The binder covers a broad, largely hydrophobic surface of its target, a DUF3617 family protein from Croceibacterium. Strands make up much of this surface, with helices and loops contributing polar and charged side chains as well as further nonpolar ones. The binder is a 68-residue minibinder that meets it with two helices.

Target sequence: MQRLIAVLALTALAGCEGKKPDDEAILAQAEKLATPLPGLYRSTTTFEGYDLPNADGEDARIVRDRLAGLDPQVREFCLTPAEGGFRDMLKSMQDGDCTIERFTTRRRALDAQMHCAMKAGGTSTVKMTGTADPVSSQIRLDIDQLSDGIPGGQARLTIAIANERTGDCPQDAATP

Starting binder sequence: EEFEEFFFSVFSFILIVIEILLERRDKGRDKDNDKDNEKRREILKDNKKIAKAIAFLLFFFGGHVKPR

Modelled complex:
Amino acid sequence: MQRLIAVLALTALAGCEGKKPDDEAILAQAEKLATPLPGLYRSTTTFEGYDLPNADGEDARIVRDRLAGLDPQVREFCLTPAEGGFRDMLKSMQDGDCTIERFTTRRRALDAQMHCAMKAGGTSTVKMTGTADPVSSQIRLDIDQLSDGIPGGQARLTIAIANERTGDCPQDAATP
Amino acid sequence: EEFEEFFFSVFSFILIVIEILLERRDKGRDKDNDKDNEKRREILKDNKKIAKAIAFLLFFFGGHVKPR
Repeated sequence: MQRLIAVLALTALAGCEGKKPDDEAILAQAEKLATPLPGLYRSTTTFEGYDLPNADGEDARIVRDRLAGLDPQVREFCLTPAEGGFRDMLKSMQDGDCTIERFTTRRRALDAQMHCAMKAGGTSTVKMTGTADPVSSQIRLDIDQLSDGIPGGQARLTIAIANERTGDCPQDAATP
Repeated sequence: EEFEEFFFSVFSFILIVIEILLERRDKGRDKDNDKDNEKRREILKDNKKIAKAIAFLLFFFGGHVKPR
């Protein structure tokens, strides 16, 4: 009698990146990023752009002019060691109608995309890119909102965030 | 904690200011002020949720993910 045909044929790879990473994949990627050292940080937030591509030109100009007058916002905060559940944060985000569509890291860089459903109707897509090391980070947010509540139905926002550790937190005589 | 509150404050302010400016820019507001206010309120709620989700993303990026 003839042989048994044991055929290994597989190459089963549909959707190499998948539509949505699961929680474990996101955690594994996040752990590749350096954990920020606790300490005093200076955070600079710069409003880099705002666009209403489908709005009346006057409306778009007025909003742009108002926002172009914003200086970079500089704040300091004390970062302390955080405790809490990564899974609880992910679940809270998903319960809030936002899902992570892409979350990839390489070296000290992050490329993430999140999609949110808006209660007012429409969607918001958030792309986050940047770099981080234990004492600094540079983050760019590109936000694209589609909603009937927006003049022209669409808004695009670009924000840059730069964080830099400047020292130890102030003496903690102000304990809770 | 302080970073989370700081980021929420800054980001929510930017989004809310932009949304408020868009609503205030609507010259000749019609007589349906309640509809306009309801729509604006819904957009503010959406933007607050988005700001919270962005803050969670920033925790991943900055390595602020808490153990456990």

Every structure and outcome here reflects how a predictive model sees the interface, and none comes from an experiment. Each variant is compared with the parent, the best design up to that point.

## Variant 1

Gly63Ser leaves the prediction essentially unchanged. The glycine, in the loop after helix 2, only grazes the target's Pro36, and the serine finds no lasting partner. This position appears to contribute little, and the starting design remains the parent.

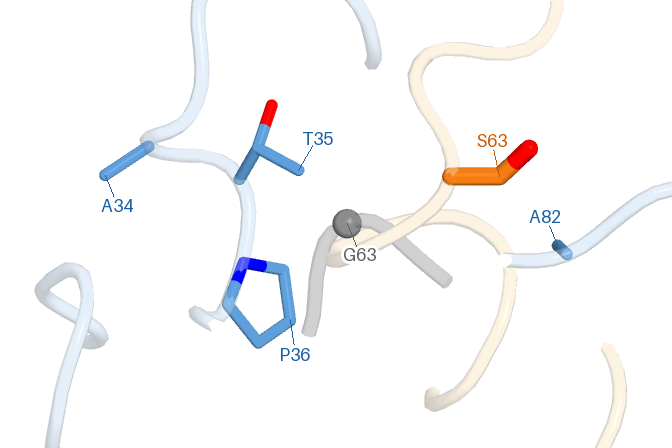
Gly63Ser near target Ala34, Thr35, Pro36 and Ala82, with the old side chain gray, the new one orange and target residues blue. Each close-up shows one of several predicted models, with close polar atoms joined by dashes; the description keeps to bonds found in a majority of the models.

## Variant 2

Lys27Leu with Lys49Ser comes out level with the parent, which is retained. Binder loop position 27 has no stable contact with either side chain. On helix 2, the serine gives up the lysine's salt bridge to target Asp97, suggesting that this ion pair is dispensable.

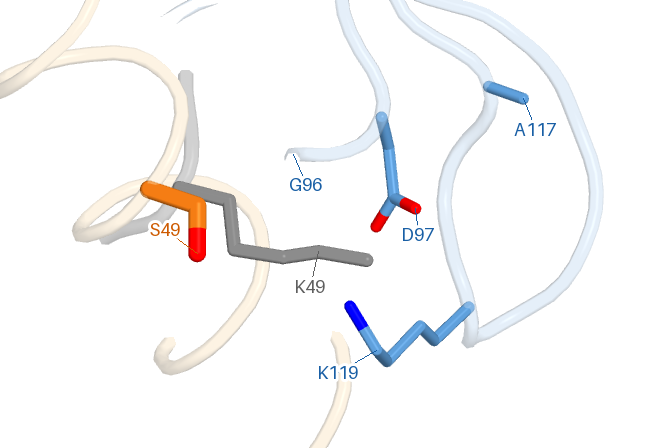
Lys49Ser with target Gly96, Asp97, Ala117 and Lys119.

## Variant 3

Phe61Asn makes no appreciable difference to the prediction and is not kept. The phenylalanine on helix 2 packs against target Leu110, Ala132 and Ile139, whereas the asparagine lies against Thr35. Losing such packing would normally be costly. New contacts may compensate, including a backbone hydrogen bond from binder His64 to target Thr80.

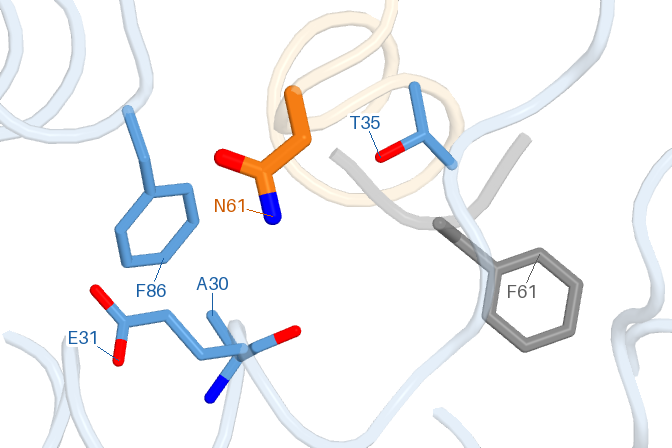
Phe61Asn with target Ala30, Glu31, Thr35 and Phe86, the old binder superimposed on the new pose.

## Variant 4

Arg25Tyr comes out ahead in the prediction and becomes the parent. The arginine on helix 1 forms a salt bridge with target Asp59. The tyrosine instead rests on target Gly149, where the absence of a side chain lets a flat ring approach the backbone. The binder also shifts, bringing its Glu5 into a salt bridge with target Arg75 and its Ser9 against target Thr45, so the gain may come partly from the new placement.

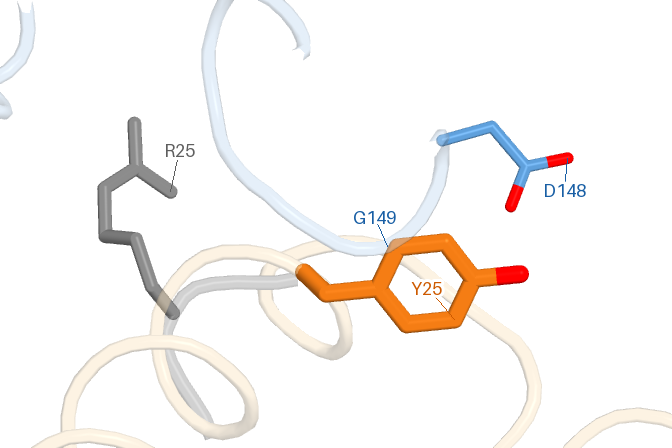
Arg25Tyr with target Asp148 and Gly149, the old binder superimposed on the new pose.

## Variant 5

Asn47Asp, Lys49Arg and Lys66Leu together fall far behind in the prediction and are discarded. No reliable binding arrangement emerges. In the parent, binder Asn47 hydrogen-bonds to target Gln145, binder Lys49 pairs with target Asp97, and the loop residue Lys66 makes only glancing contact. Replacing the amide at 47 with a charge that is costly to bury is a plausible cause, though it is not tested alone.

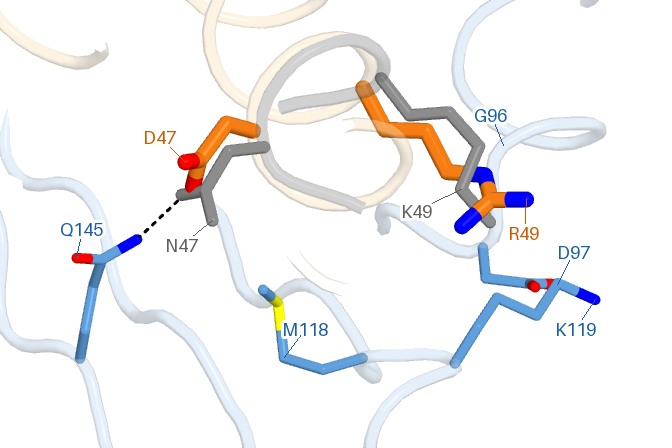
Lys49Arg and Asn47Asp with target Gly96, Asp97, Met118, Lys119 and Gln145.

## Variant 6

With Glu5Gln and Lys49Phe, the design is expected to be a weaker binder, and the parent stands. The neutral glutamine on helix 1 loses the salt bridge to target Arg75. The phenylalanine trades the pairing with target Asp97 for packing on Met93, Gly96 and Cys98. Since variant 2 tolerates losing Lys49, the cost more likely lies in the missing charge at 5 or the added bulk at 49.

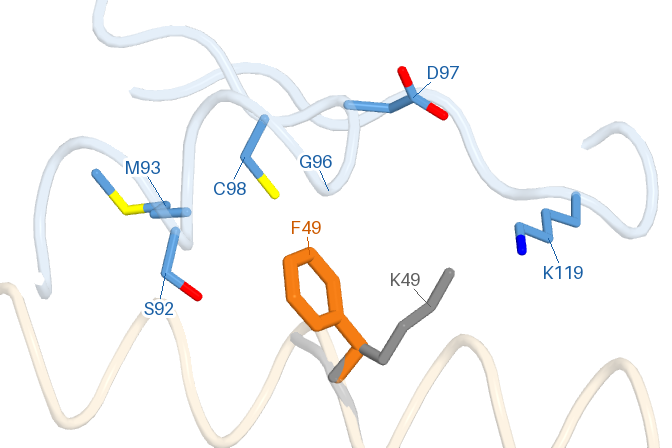
Lys49Phe with target Ser92, Met93, Gly96, Asp97, Cys98 and Lys119.

## Variant 7

Lys39Asn, Asp46Leu and Leu58Phe put the design far behind in the prediction, and none is kept. All lie on helix 2, and the variant cannot be placed with confidence. The parent's Lys39 is marginal, but its Asp46 hydrogen-bonds to the backbone of target Lys119 and Ala120, which a leucine side chain cannot do. Its Leu58 fits among target Met128, Ile139 and Ile161, where a ring may be too large. Either change could explain the result.

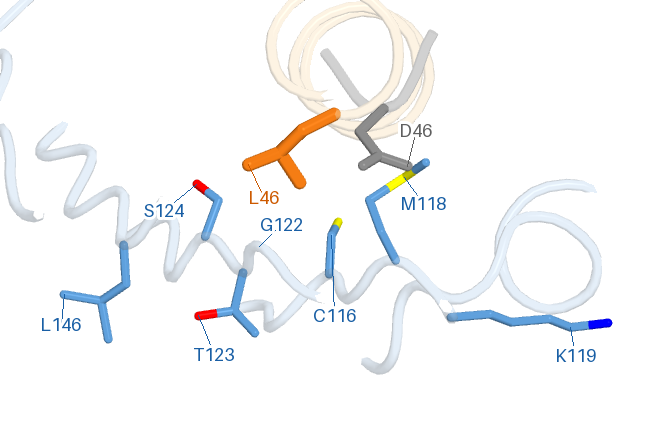
Asp46Leu with target Cys116, Met118, Lys119, Gly122, Ser124 and neighbors.

## Variant 8

Glu5Asp, Leu57Ile and Val65Trp come out behind in the prediction, leaving the parent in place. The shorter aspartate only brushes target Arg75 and forms no salt bridge. On helix 2, the isoleucine keeps the leucine's contacts with target Met93, Ile100 and Met128 but misses Met114. The tryptophan gives loop position 65 new packing on target Phe86. The individual effects are unresolved, although this variant and variant 6 both lose the Arg75 pairing.

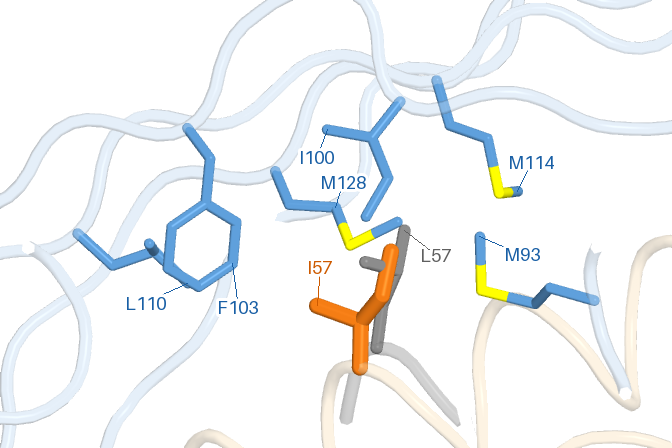
Leu57Ile with target Met93, Ile100, Phe103, Leu110, Met114 and Met128.

## Variant 9

Glu2Gly with Arg68Asn is expected to be a stronger binder, and both are carried forward. The glutamate at the start of helix 1 packs on target Phe77, while the glycine makes a backbone-to-backbone hydrogen bond with Cys78, perhaps helped by its flexibility. Terminal position 68 touches the target only lightly before and after. Binder Phe6 and Val10 also gain packing on target Ile161, and binder Phe13 on target Ile159. Helix 1 may be better seated, but neither substitution can be credited alone.

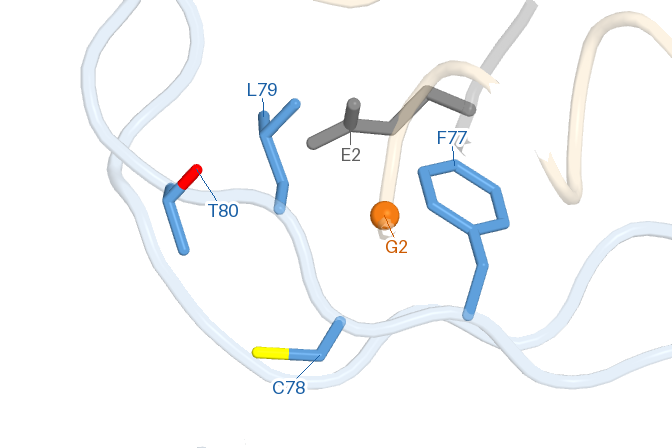
Glu2Gly with target Phe77, Cys78, Leu79 and Thr80.

## Variant 10

Arg24Tyr falls behind in the prediction and is dropped. The arginine on helix 1 now holds a salt bridge to target Asp59. The tyrosine replaces it with a hydrogen bond and adds packing on target Val63 and Pro151, but binder Leu21 loses target Ile150 and Ala155. The added contacts apparently do not repay these losses, so a substitution that helps at 25 does not transfer to its neighbor.

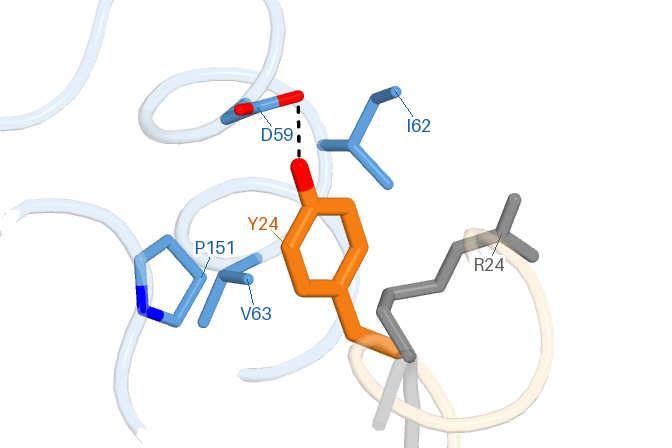
Arg24Tyr with target Asp59, Ile62, Val63 and Pro151.

## Variant 11

For Ser9Asn the predicted outcome is about the same, and the parent is unchanged. Both side chains lie against target Arg75 from helix 1. The position seems to accept either small, neutral polar residue.

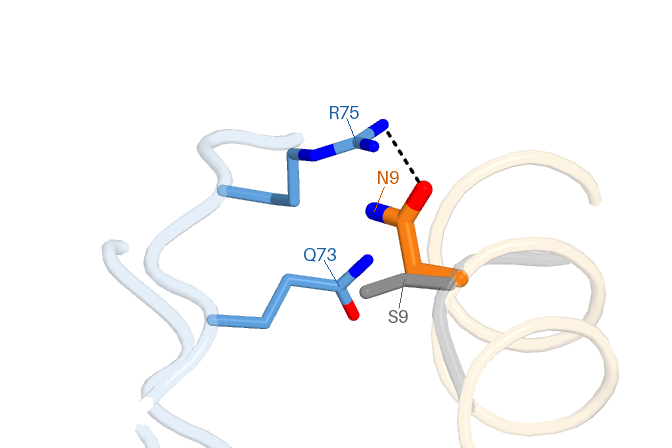
Ser9Asn with target Gln73 and Arg75.

## Variant 12

Phe6Met and Val65Met yield what is expected to be a weaker binder, so neither is adopted. The ring on helix 1 spans target Ser43, Phe77, Ile161 and Asn163, whereas the methionine retains only Phe77, and binder Val10 also loses target Ile161. Position 65 moves from target Thr35 to Phe86. Lost aromatic packing is a likely cause, but a larger residue at 65 accompanies a setback in variant 8 too.

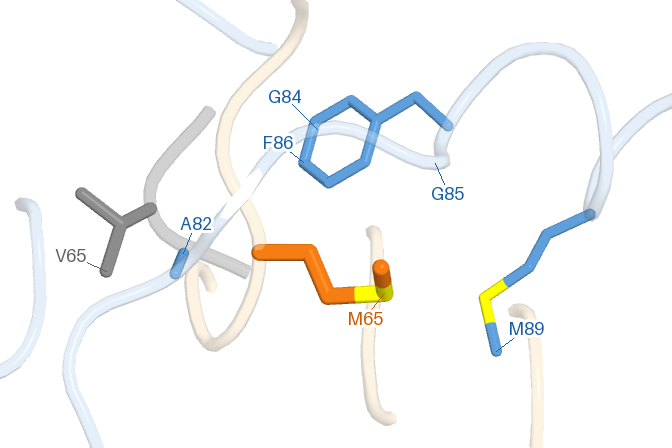
Val65Met with target Ala82, Gly84, Gly85, Phe86 and Met89, the old binder superimposed on the new pose.

## Variant 13

The combination of Phe6Leu, Leu21Tyr and Leu57Lys comes out far behind in the prediction and is set aside. The resulting complex is too uncertain to assign contacts. Position 6 again loses its ring, and a bulkier tyrosine replaces a leucine that fits against target Ile150, Ala155 and Leu157. The lysine would put a charge among target Met93, Ile100, Met114 and Met128. That is chemically the most suspect change, although the others may contribute.

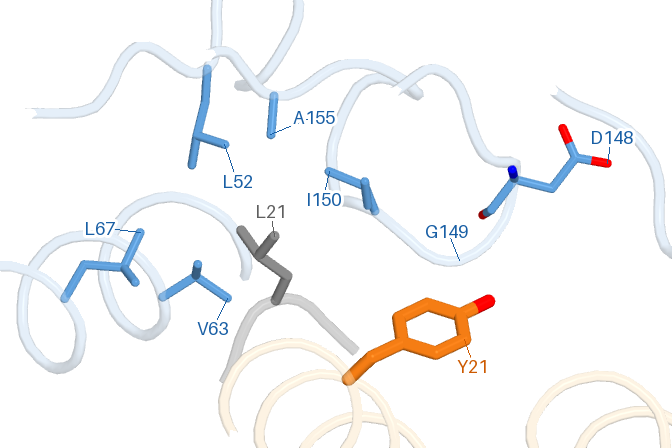
Leu21Tyr with target Leu52, Val63, Leu67, Ile150, Ala155 and neighbors, the variant superimposed on the earlier design's pose.

## Variant 14

Phe8Arg, Ser9Asp and Asn47Ile are together expected to give a much weaker binder, and the parent is kept. No dependable pose is found. The parent's Phe8 has no steady partner, and its Ser9 lies against target Arg75, where an aspartate might seem suitable. The isoleucine cannot reproduce the hydrogen bond from binder Asn47 to target Gln145. Variant 5 also replaces Asn47 and fares similarly, which implicates this residue without isolating it.

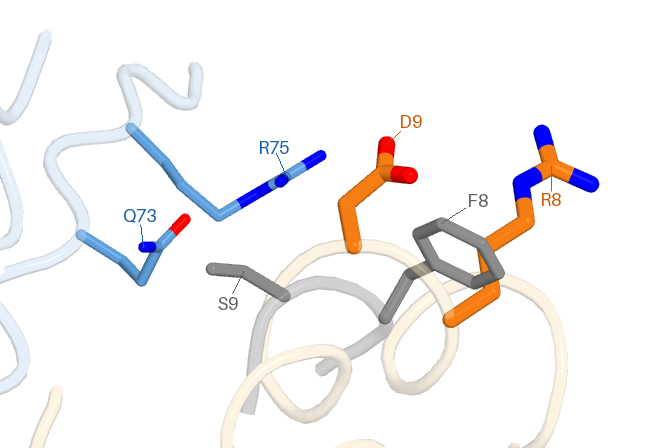
Ser9Asp and Phe8Arg with target Gln73 and Arg75.

## Variant 15

Phe59Tyr with Phe60Tyr trails the parent in the prediction and is not retained. On helix 2, position 59 loses its packing on target Phe86 and Met89 and merely skims Ala82. Position 60 takes up Phe86 and Met89 but leaves target Ile26, Ala30 and Phe103. The added hydroxyls are probably hard to accommodate in this nonpolar region.

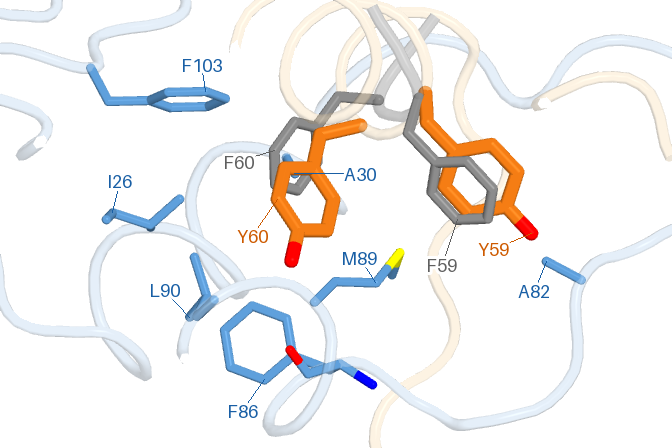
Phe60Tyr and Phe59Tyr with target Ile26, Ala30, Ala82, Phe86, Met89, Leu90 and Phe103.

## Variant 16

Phe13Ile is expected to be a weaker binder, so the phenylalanine stays. The isoleucine still touches target Thr45, Phe47, Gln73 and Ile159 but misses Thr46. Further along helix 1, Ile20 loses target Leu70, and Leu21 loses target Ala155 and Leu157. The broad ring may therefore help set how the whole helix lies on the strands.

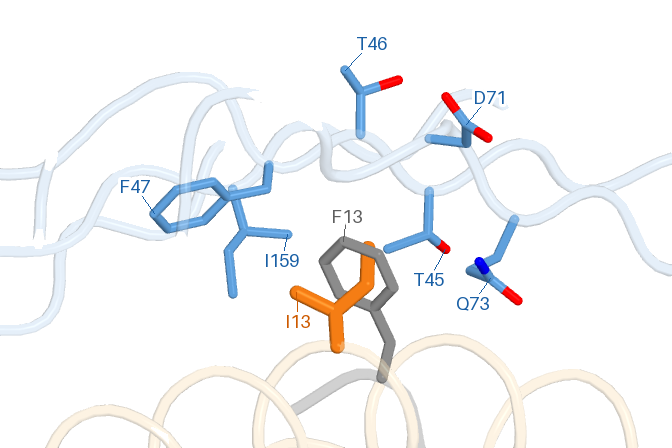
Phe13Ile with target Thr45, Thr46, Phe47, Asp71, Gln73 and Ile159.

## Variant 17

Ile18Phe, His64Met and Lys66Glu come out ahead in the prediction, and all are kept. On helix 1, the isoleucine has no steady contact, while the longer phenylalanine reaches target Gln145 and Leu157. In the terminal loop, the methionine gives up the histidine's packing on target Ala30 and Phe86 for fleeting contacts. The glutamate stays peripheral, grazing target Arg87 among others. Binder Ser9 also gains hydrogen bonds to target Gln73. The new ring is an appealing explanation, but the substitutions are not separated.

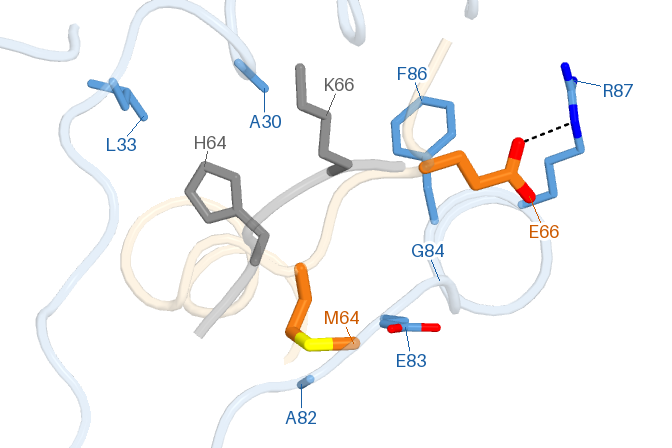
His64Met and Lys66Glu with target Ala30, Leu33, Ala82, Glu83, Gly84, Phe86 and Arg87.

## The resulting design

Variant 17 is the best design overall, with Glu2Gly, Ile18Phe, Arg25Tyr, His64Met, Lys66Glu and Arg68Asn. It comes out far ahead of the start in the prediction, and its interface is modelled with confidence.

Final binder sequence: EGFEEFFFSVFSFILIVFEILLERYDKGRDKDNDKDNEKRREILKDNKKIAKAIAFLLFFFGGMVEPN

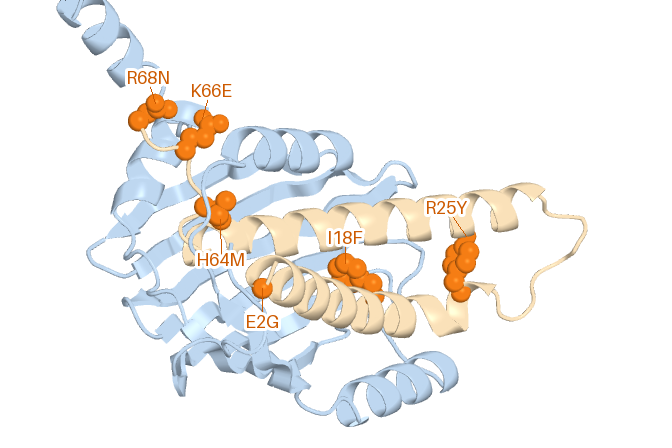
The final complex, with the target pale blue, the binder pale orange and side chains that differ from the start shown as orange spheres.

## What the target asks of a binder

The predictions favor two helices with closely fitting hydrophobic faces. On helix 1, the preferred residues are aromatic: Phe6 against target Phe77 and Ile161, Phe13 across target Thr45, Phe47 and Ile159, and Tyr25 on the target loop at Gly149. Binder Phe18 and Leu21 extend this face onto target Leu157. On helix 2, Ile50, Ile54, Leu57 and Leu58 supply aliphatic packing, while Phe56, Phe59 and Phe60 gather around target Met89. Binder Phe61 packs extensively but proves replaceable in the starting design.

The favored polar residues have specific partners: binder Arg24 with target Asp59, binder Asp46 with the target backbone at Lys119 and Ala120, and binder Asn47 with target Gln145. Support for Asp46 and Asn47, as for several of the leucines, comes only from combined substitutions. Binder positions 9, 27, 49 and 63 tolerate at least some change.

The predictions argue against removing the rings at binder positions 6 and 13, replacing Arg24 with tyrosine, or adding hydroxyls at 59 and 60 together. More tentatively, they disfavor a charge at 57, larger side chains at 21, 58 and 65, and loss of the polar residues at 46 and 47.